# Edits to a nanobody against a bacterial TfoX N-terminal domain-containing protein

Target, a bacterial TfoX N-terminal domain-containing protein: MPITFNPAIKLILDDLLLTHPLVHAGKMFGYPAYYVGKKLCMCVFEQGVGLKVPVETAAQLLERDPNVIPFMPLGRPKMREWIQINLSNAEDYKQYMPLFEESINYVHKQAEKTAKKTAQNIG

Starting nanobody: EVQLVESGGGLVQPGRSLTLSCAASGFPFSTYIMGWYRQAPGKQRELVAAILESSSRYADSVKGRFTISRDNAKNSIYLQMNSLRPEDTALYYCAAAESVYEEEKYWGQGTQVTVSS

Predicted starting complex, target first:
Amino acid sequence: MPITFNPAIKLILDDLLLTHPLVHAGKMFGYPAYYVGKKLCMCVFEQGVGLKVPVETAAQLLERDPNVIPFMPLGRPKMREWIQINLSNAEDYKQYMPLFEESINYVHKQAEKTAKKTAQNIG
Amino acid sequence: EVQLVESGGGLVQPGRSLTLSCAASGFPFSTYIMGWYRQAPGKQRELVAAILESSSRYADSVKGRFTISRDNAKNSIYLQMNSLRPEDTALYYCAAAESVYEEEKYWGQGTQVTVSS
């Protein structure tokens, strides 16, 4: 299967996200991705952007925003914290910057919890 | 102890083929996403190919020339590299991730592939 994503969205997200001190670029199964620690935060996937948000935020957006669908990468089951935002114009992703910040902060807290557990297990 | 051990690298002429192998141990291999990455001198490490169950993905630069495969009985993945070019010269790493939602957890030491006349 080919890796399909919109390069214009990647350019926009690179500009928006890679200046953030917590975010580094990577790949999610070949798709452009943005990580906080070891955890996926956002990725450029097919026609849109997948991202992790608190479950309450995801539920509200899935209900109220017609641009938002569940993020189901590579045929994986729906996850309550994962949504995909599909916009026809890549520049319009700039309007979601507050949600992207919420996602980064949420994933950062989860990554800190994992690092704490790993450090305690090592001793 | 988790180990990923790559083998099969070497010096080959352009247009020739190589097969890389990666033997894995110490984790539930069949449920992990496995991948091949490469890093050329002075460049960032890049994904070459990845496989989850029977689904595979390739970087554009190797599509049609490289094939990733998986043998769960042998806890191994392979990279068949055909029509090799000088720009394929790199240190090739095997890597493993627990899910699509997490960065790679385990890395091998790498096997060198050099494509030169």

In the starting complex, target F29 lay against binder I33 (CDR1), L47 (framework) and A50 (CDR2). CDR2 also met target M1, L74 and R76. CDR3 covered a hydrophobic patch including target L40, F71, P73, M79 and W82, and reached target H24, Y35 and K39. Numbering is sequential along each chain and follows no antibody scheme.

All structures and binding effects described here were computed, and none was measured. Each round edited the best design so far, called the incumbent.

Round 1. The edits were S to L at position 56 and Y to M at position 58, both in CDR2, where S56 had grazed target M1 and Y58 target I3. The pair was predicted to be tolerated, without gain, and the starting design stayed. L56 still only brushed target M1, while M58 formed backbone hydrogen bonds with target M1 and I3. Such bonds need no particular side chain, so they said little about methionine itself.

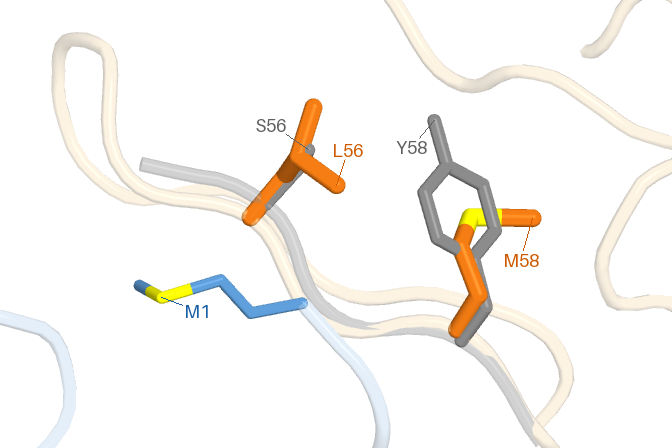
Y to M at 58 and S to L at 56 near target M1, with the old binder laid onto the new pose (old side chains gray, new ones orange, target residues blue). These views use one predicted model apiece and draw its polar contacts as dashes; some don't hold up in repeat predictions, and the text doesn't count them.

Round 2. S to N at position 56 was paired with Y to L at position 101 in CDR3. S56 had grazed target M1, whereas Y101 had rested against target L40, F71, P73, M79 and W82 and shared a backbone hydrogen bond with L40. The variant came out behind in the prediction and was dropped. It could not be placed reliably on the target. Leucine may have been too small to replace the aromatic ring, although the two edits were not separated.

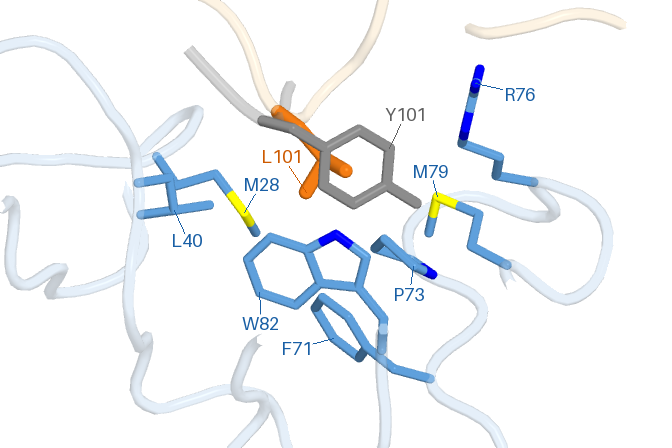
Y to L at 101, with target M28, L40, F71, P73, R76, M79 and W82.

Round 3. CDR2 received E to D at position 53 and R to L at position 57. E53 had formed a salt bridge with target R76, and R57 had lain against target M1 and L74. The edits were predicted to be highly advantageous, and both entered the incumbent. D53 kept the salt bridge, while L57 kept the old contacts and added target I3 and F29. Binder V100 exchanged target M28 for R76. Leucine probably suited this nonpolar surface better than charged arginine, though the shorter acid may also have contributed.

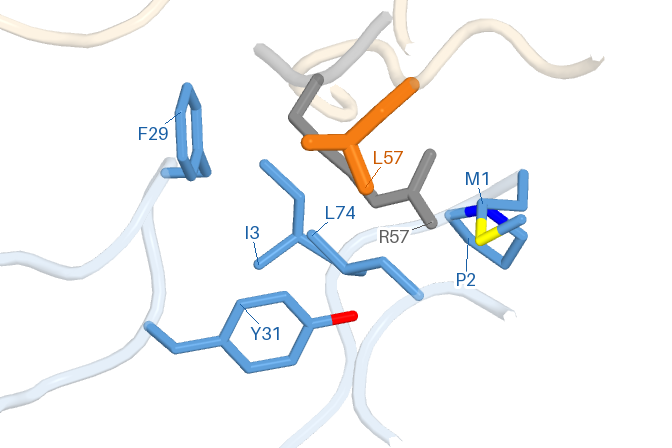
R to L at 57, with target M1, I3, F29, Y31 and L74.

Round 4. The edits were E to N at position 103 and K to F at position 105, both in CDR3. E103 had touched target Y35, and K105 had lacked a steady partner. The variant came out about level in the prediction and was not adopted. N103 kept target Y35 and added a backbone hydrogen bond with target K38, while F105 reached target F29. Binder E104 gained a salt bridge with target K38, but binder V100 lost target R76, so gains and losses may have cancelled.

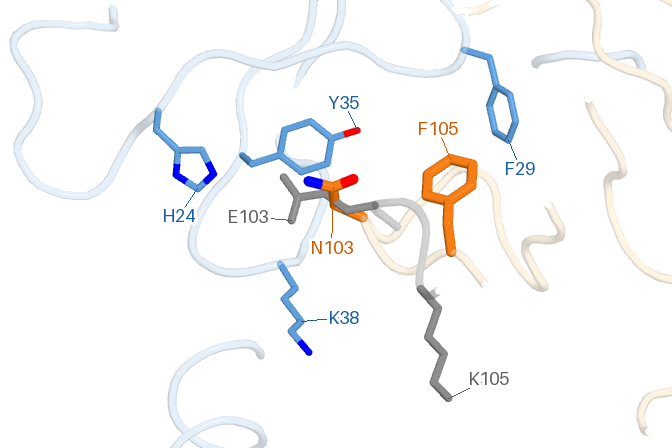
E to N at 103 and K to F at 105, with target H24, F29, Y35 and K38.

Round 5. D to I at position 53 accompanied A to G at position 97 in CDR3. D53 had held the salt bridge with target R76, and A97 had brushed target F29. The pair was predicted to be damaging, and the incumbent stood. I53 made only marginal contact with target R76, and G97 had no steady contact. Loss of the charge pair was a plausible cause, as was added loop flexibility from glycine.

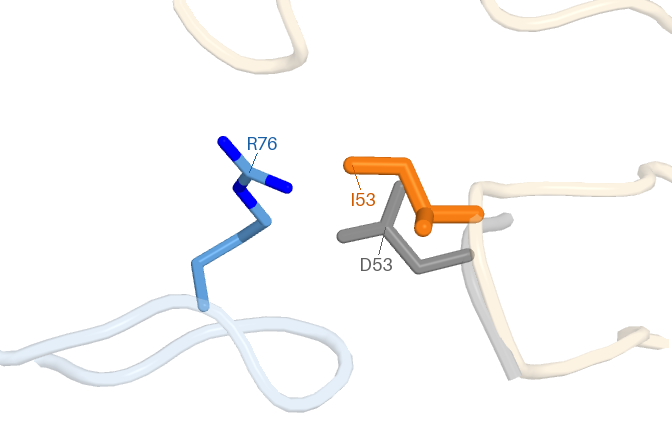
D to I at 53, with target R76.

Round 6. CDR3 received V to F at position 100 and E to P at position 103. V100 had contacted target F29, L74 and R76, and E103 target Y35. The edits were predicted to be tolerated but were not carried forward. F100 spread over target M28, F29, Y31, P73 and L74, while P103 only skimmed target Y35 and K38. Binder L47 and Y58 gained contacts with target I3. Binder Y101 lost its backbone hydrogen bond with target L40, which perhaps offset the broader packing.

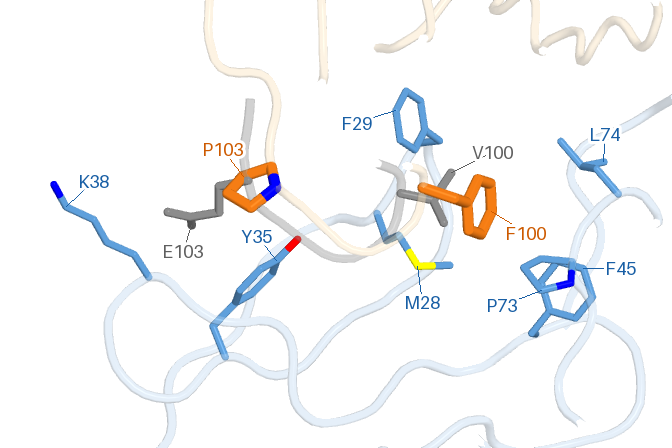
V to F at 100 and E to P at 103, with target M28, F29, Y35, K38, P73 and L74.

Round 7. The edits were S to I at position 56 and L to E at position 57. In the incumbent, S56 had shared a backbone hydrogen bond with target M1, and L57 had sat against target M1, I3, F29 and L74. The prediction put the variant behind, and it was set aside. I56 merely grazed target M1, and E57 retained only target L74. Binder S55 gained a hydrogen bond to the target L74 backbone, while binder V100 lost target F29. A carboxylate was probably a poor match for these hydrophobic neighbours.

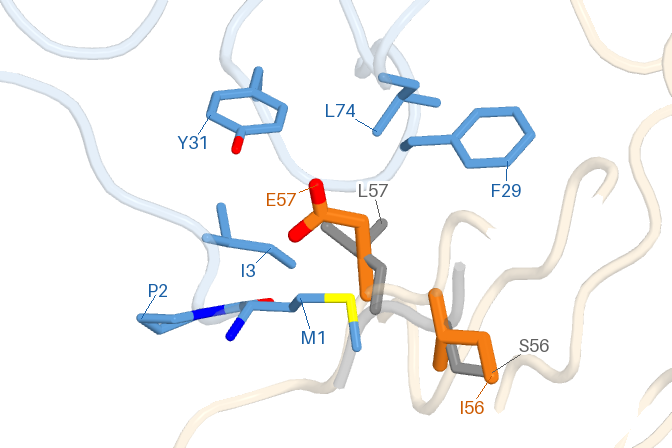
L to E at 57 and S to I at 56, with target M1, I3, F29, Y31 and L74.

Round 8. S to D at position 56 was combined with E to N at position 102 in CDR3. S56 had bonded through its backbone to target M1, and E102 had by then only brushed target Y35, K38 and K39. The variant came out far ahead in the prediction and became the incumbent. Both new residues made the same contacts as before, so local contacts did not explain the gain. Elsewhere, binder V100 gained target M28, binder K105 reached target F29, and binder E104 formed a salt bridge with target K38. CDR3 may have settled better as a whole, though neither edit could be credited alone.

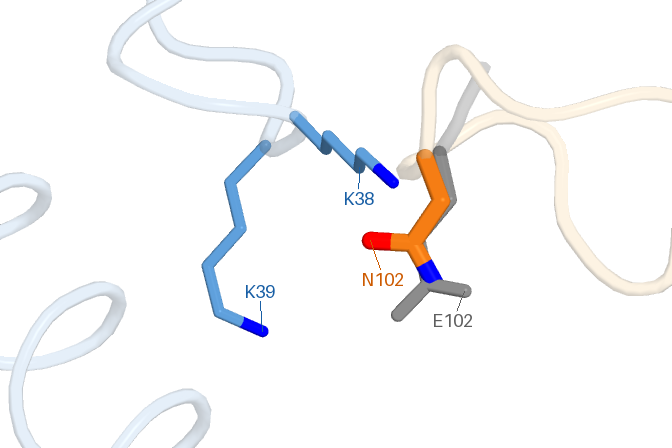
E to N at 102, with target K38 and K39.

Round 9. The edits were L to Q at position 57 and E to N at position 103. L57 had contacted target M1, I3 and L74. E103 had lain against target H24, Y35 and K38, with a hydrogen bond to H24 and a backbone one with K38. Predicted to be severely damaging, the pair was discarded. Q57 kept target L74 and hydrogen-bonded to target Y31 but left M1 and I3. N103 lost target H24, and binder V100 gained target P73. As in round 7, a polar residue at 57 probably sacrificed useful packing, and the lost histidine contact may have added to the cost.

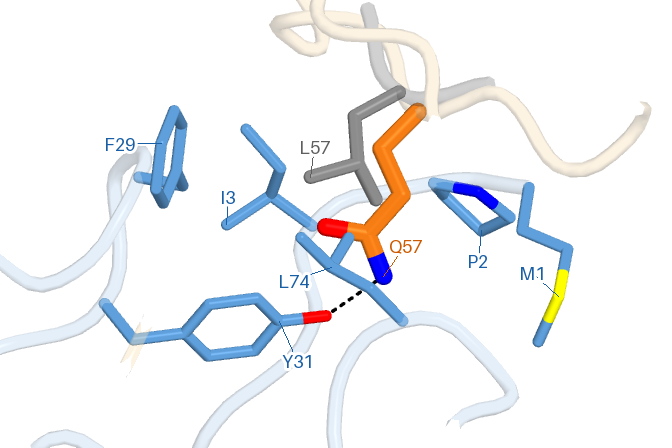
L to Q at 57, with target M1, I3, F29, Y31 and L74.

Round 10. D to A at position 56 came with N to E at position 102. D56 had made the backbone hydrogen bond with target M1, and N102 had lightly touched target Y35, K38 and K39. The variant fell far behind in the prediction, leaving the incumbent unchanged. A56 kept the bond, and E102 formed a salt bridge with target K39. However, binder V100 lost target M28, and target K38 lost its packing with binder E103 and its salt bridge with binder E104. The new charge pair may have drawn CDR3 out of a better arrangement.

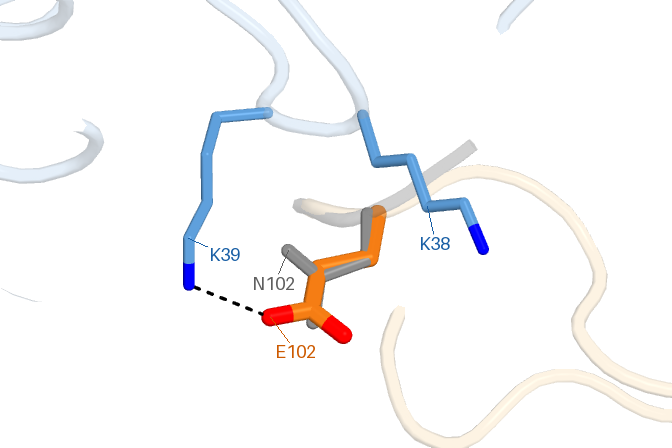
N to E at 102, with target K38 and K39.

Round 11. The edits were V to F at position 100 and K to H at position 105. V100 had contacted target M28, F29 and R76, and K105 target F29. They were predicted to be strongly damaging and were not kept. F100 exchanged target R76 for P73 and L74, and H105 stayed on target F29. Binder Y101 lost target P73, suggesting that the larger ring competed with its neighbour for space.

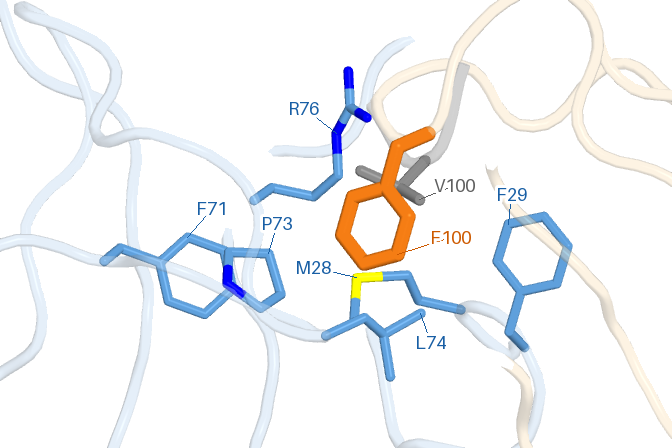
V to F at 100, with target M28, F29, F71, P73, L74 and R76.

Round 12. V to F at position 100 was next paired with N to E at position 102. V100 had rested on target M28, F29 and R76, while N102 had skimmed target Y35, K38 and K39. The incumbent came out far ahead of this variant in the prediction and was retained. F100 added target P73 and L74, and E102 paired with target K39. Binder K105 lost target F29, and the salt bridge from binder E104 to target K38 disappeared. As in round 10, engaging one lysine seemed to come at the expense of the other.

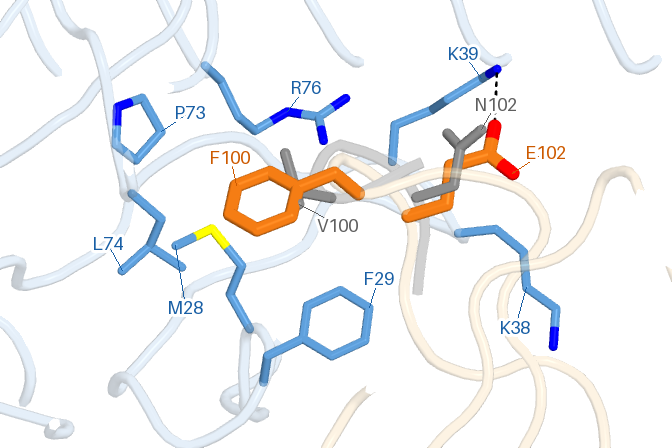
V to F at 100 and N to E at 102, with target M28, F29, K38, K39, P73, L74 and R76.

Round 13. The edits were D to E at position 56 and A to E at position 97. D56 had bonded through its backbone to target M1, and A97 had sat against target F29. The prediction placed the variant far behind, and it was dropped. Both contacts persisted, although binder K105 lost target F29. The contacts explained little, but a larger, charged residue beside that aromatic ring may have been costly.

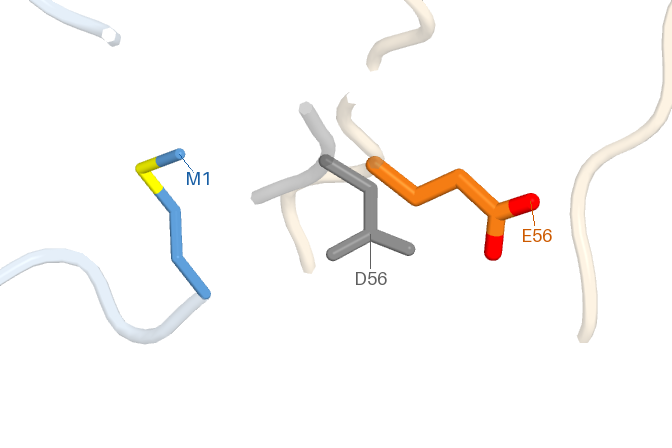
D to E at 56, with target M1.

Round 14. Y to I at position 101 accompanied E to D at position 103. Y101 had covered target F71, P73, M79 and W82 and bonded to the L40 backbone, while E103 had engaged target H24, Y35 and K38. The pair was predicted to be severely damaging and was rejected. I101 touched target L40, M79 and W82 but lost F71, P73 and the backbone bond. D103 lay against target K38 and K39 and hydrogen-bonded to the L40 backbone. Binder V100 gained target P73, and binder E104 lost its salt bridge. The shorter side chains probably could not span the same surface.

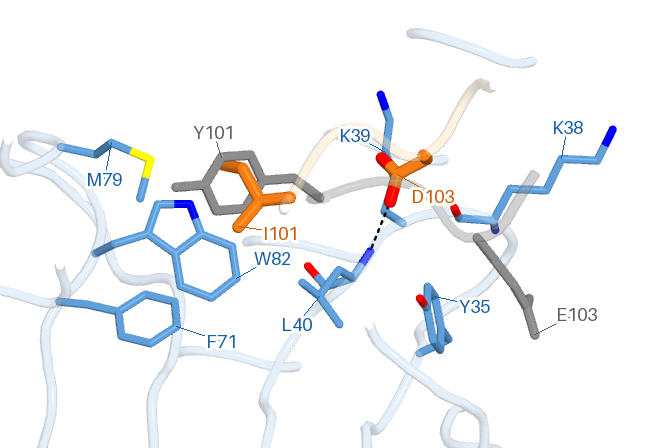
Y to I at 101 and E to D at 103, with target Y35, K38, K39, L40, F71, M79 and W82.

Round 15. CDR2 received L to D at position 52 and Y to T at position 58. L52 had leaned on target R76, and Y58 had shared a backbone hydrogen bond with target M1. The variant came out far behind in the prediction and was not adopted. No dependable binding arrangement emerged, so contacts offered no explanation. Removing two bulky side chains may have unsettled CDR2.

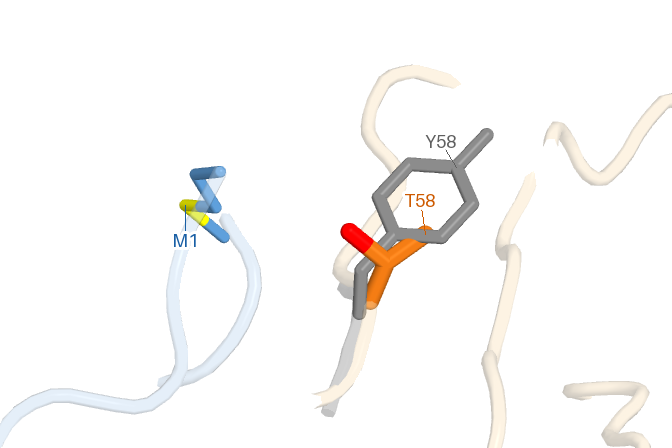
Y to T at 58 near target M1, with the variant laid onto the earlier design's pose.

Round 16. The edits were I to L at position 33 in CDR1 and E to Q at position 104 in CDR3. I33 had contacted target F29, and E104 had lain against target K38 in a salt bridge. These were predicted to be highly damaging, and the incumbent remained. The variant's position on the target was uncertain. Neutral glutamine cannot form the salt bridge, and leucine branches differently from isoleucine, so either edit could have been responsible.

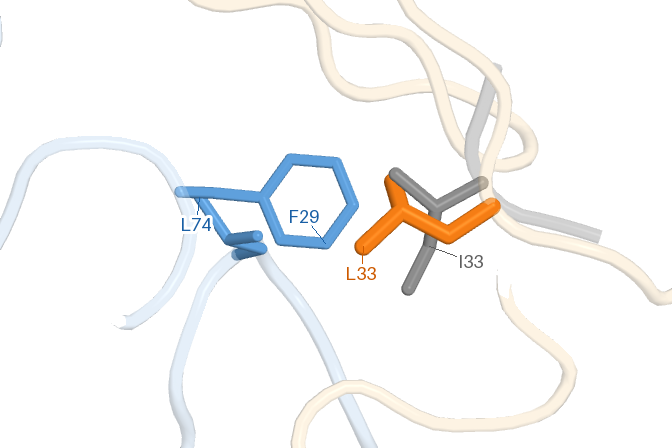
I to L at 33, with target F29 and L74.

The best design was the round 8 incumbent, which came out far ahead of the start in the prediction and had a confidently modelled interface. It carried E to D at position 53, S to D at position 56, R to L at position 57 and E to N at position 102.

Final nanobody: EVQLVESGGGLVQPGRSLTLSCAASGFPFSTYIMGWYRQAPGKQRELVAAILDSSDLYADSVKGRFTISRDNAKNSIYLQMNSLRPEDTALYYCAAAESVYNEEKYWGQGTQVTVSS

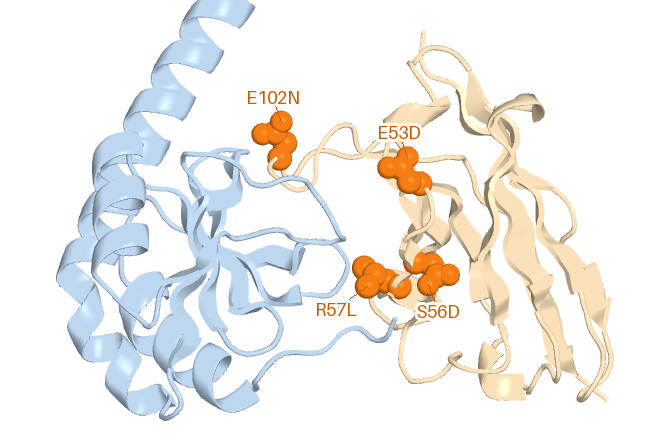
The whole final complex, with the target pale blue, the binder pale orange and side chains that differ from the start as orange spheres.

Because edits came in pairs, preferences at single positions remain inferences. The predictions favored a largely hydrophobic interface: binder I33, L47, A50 and a small A97 around target F29, leucine at 57 against target M1, I3 and L74, and aromatic Y101 over target F71, P73, M79 and W82. Near target R76 they favored binder L52 and an acid at 53. Aspartate at 56 with neutral asparagine at 102 was preferred, alongside binder E104 paired with target K38 and binder E103 reaching target H24, although 103 had accepted other residues earlier.

The predictions argued against charged or polar residues at 57, smaller aliphatic residues at 101, and glutamate at 102 despite its possible salt bridge. Phenylalanine at 100 touched more of the target than valine, yet its variants were at best tolerated. Overall, the predictions favored side chains that matched the local surface while leaving their neighbours' contacts largely intact.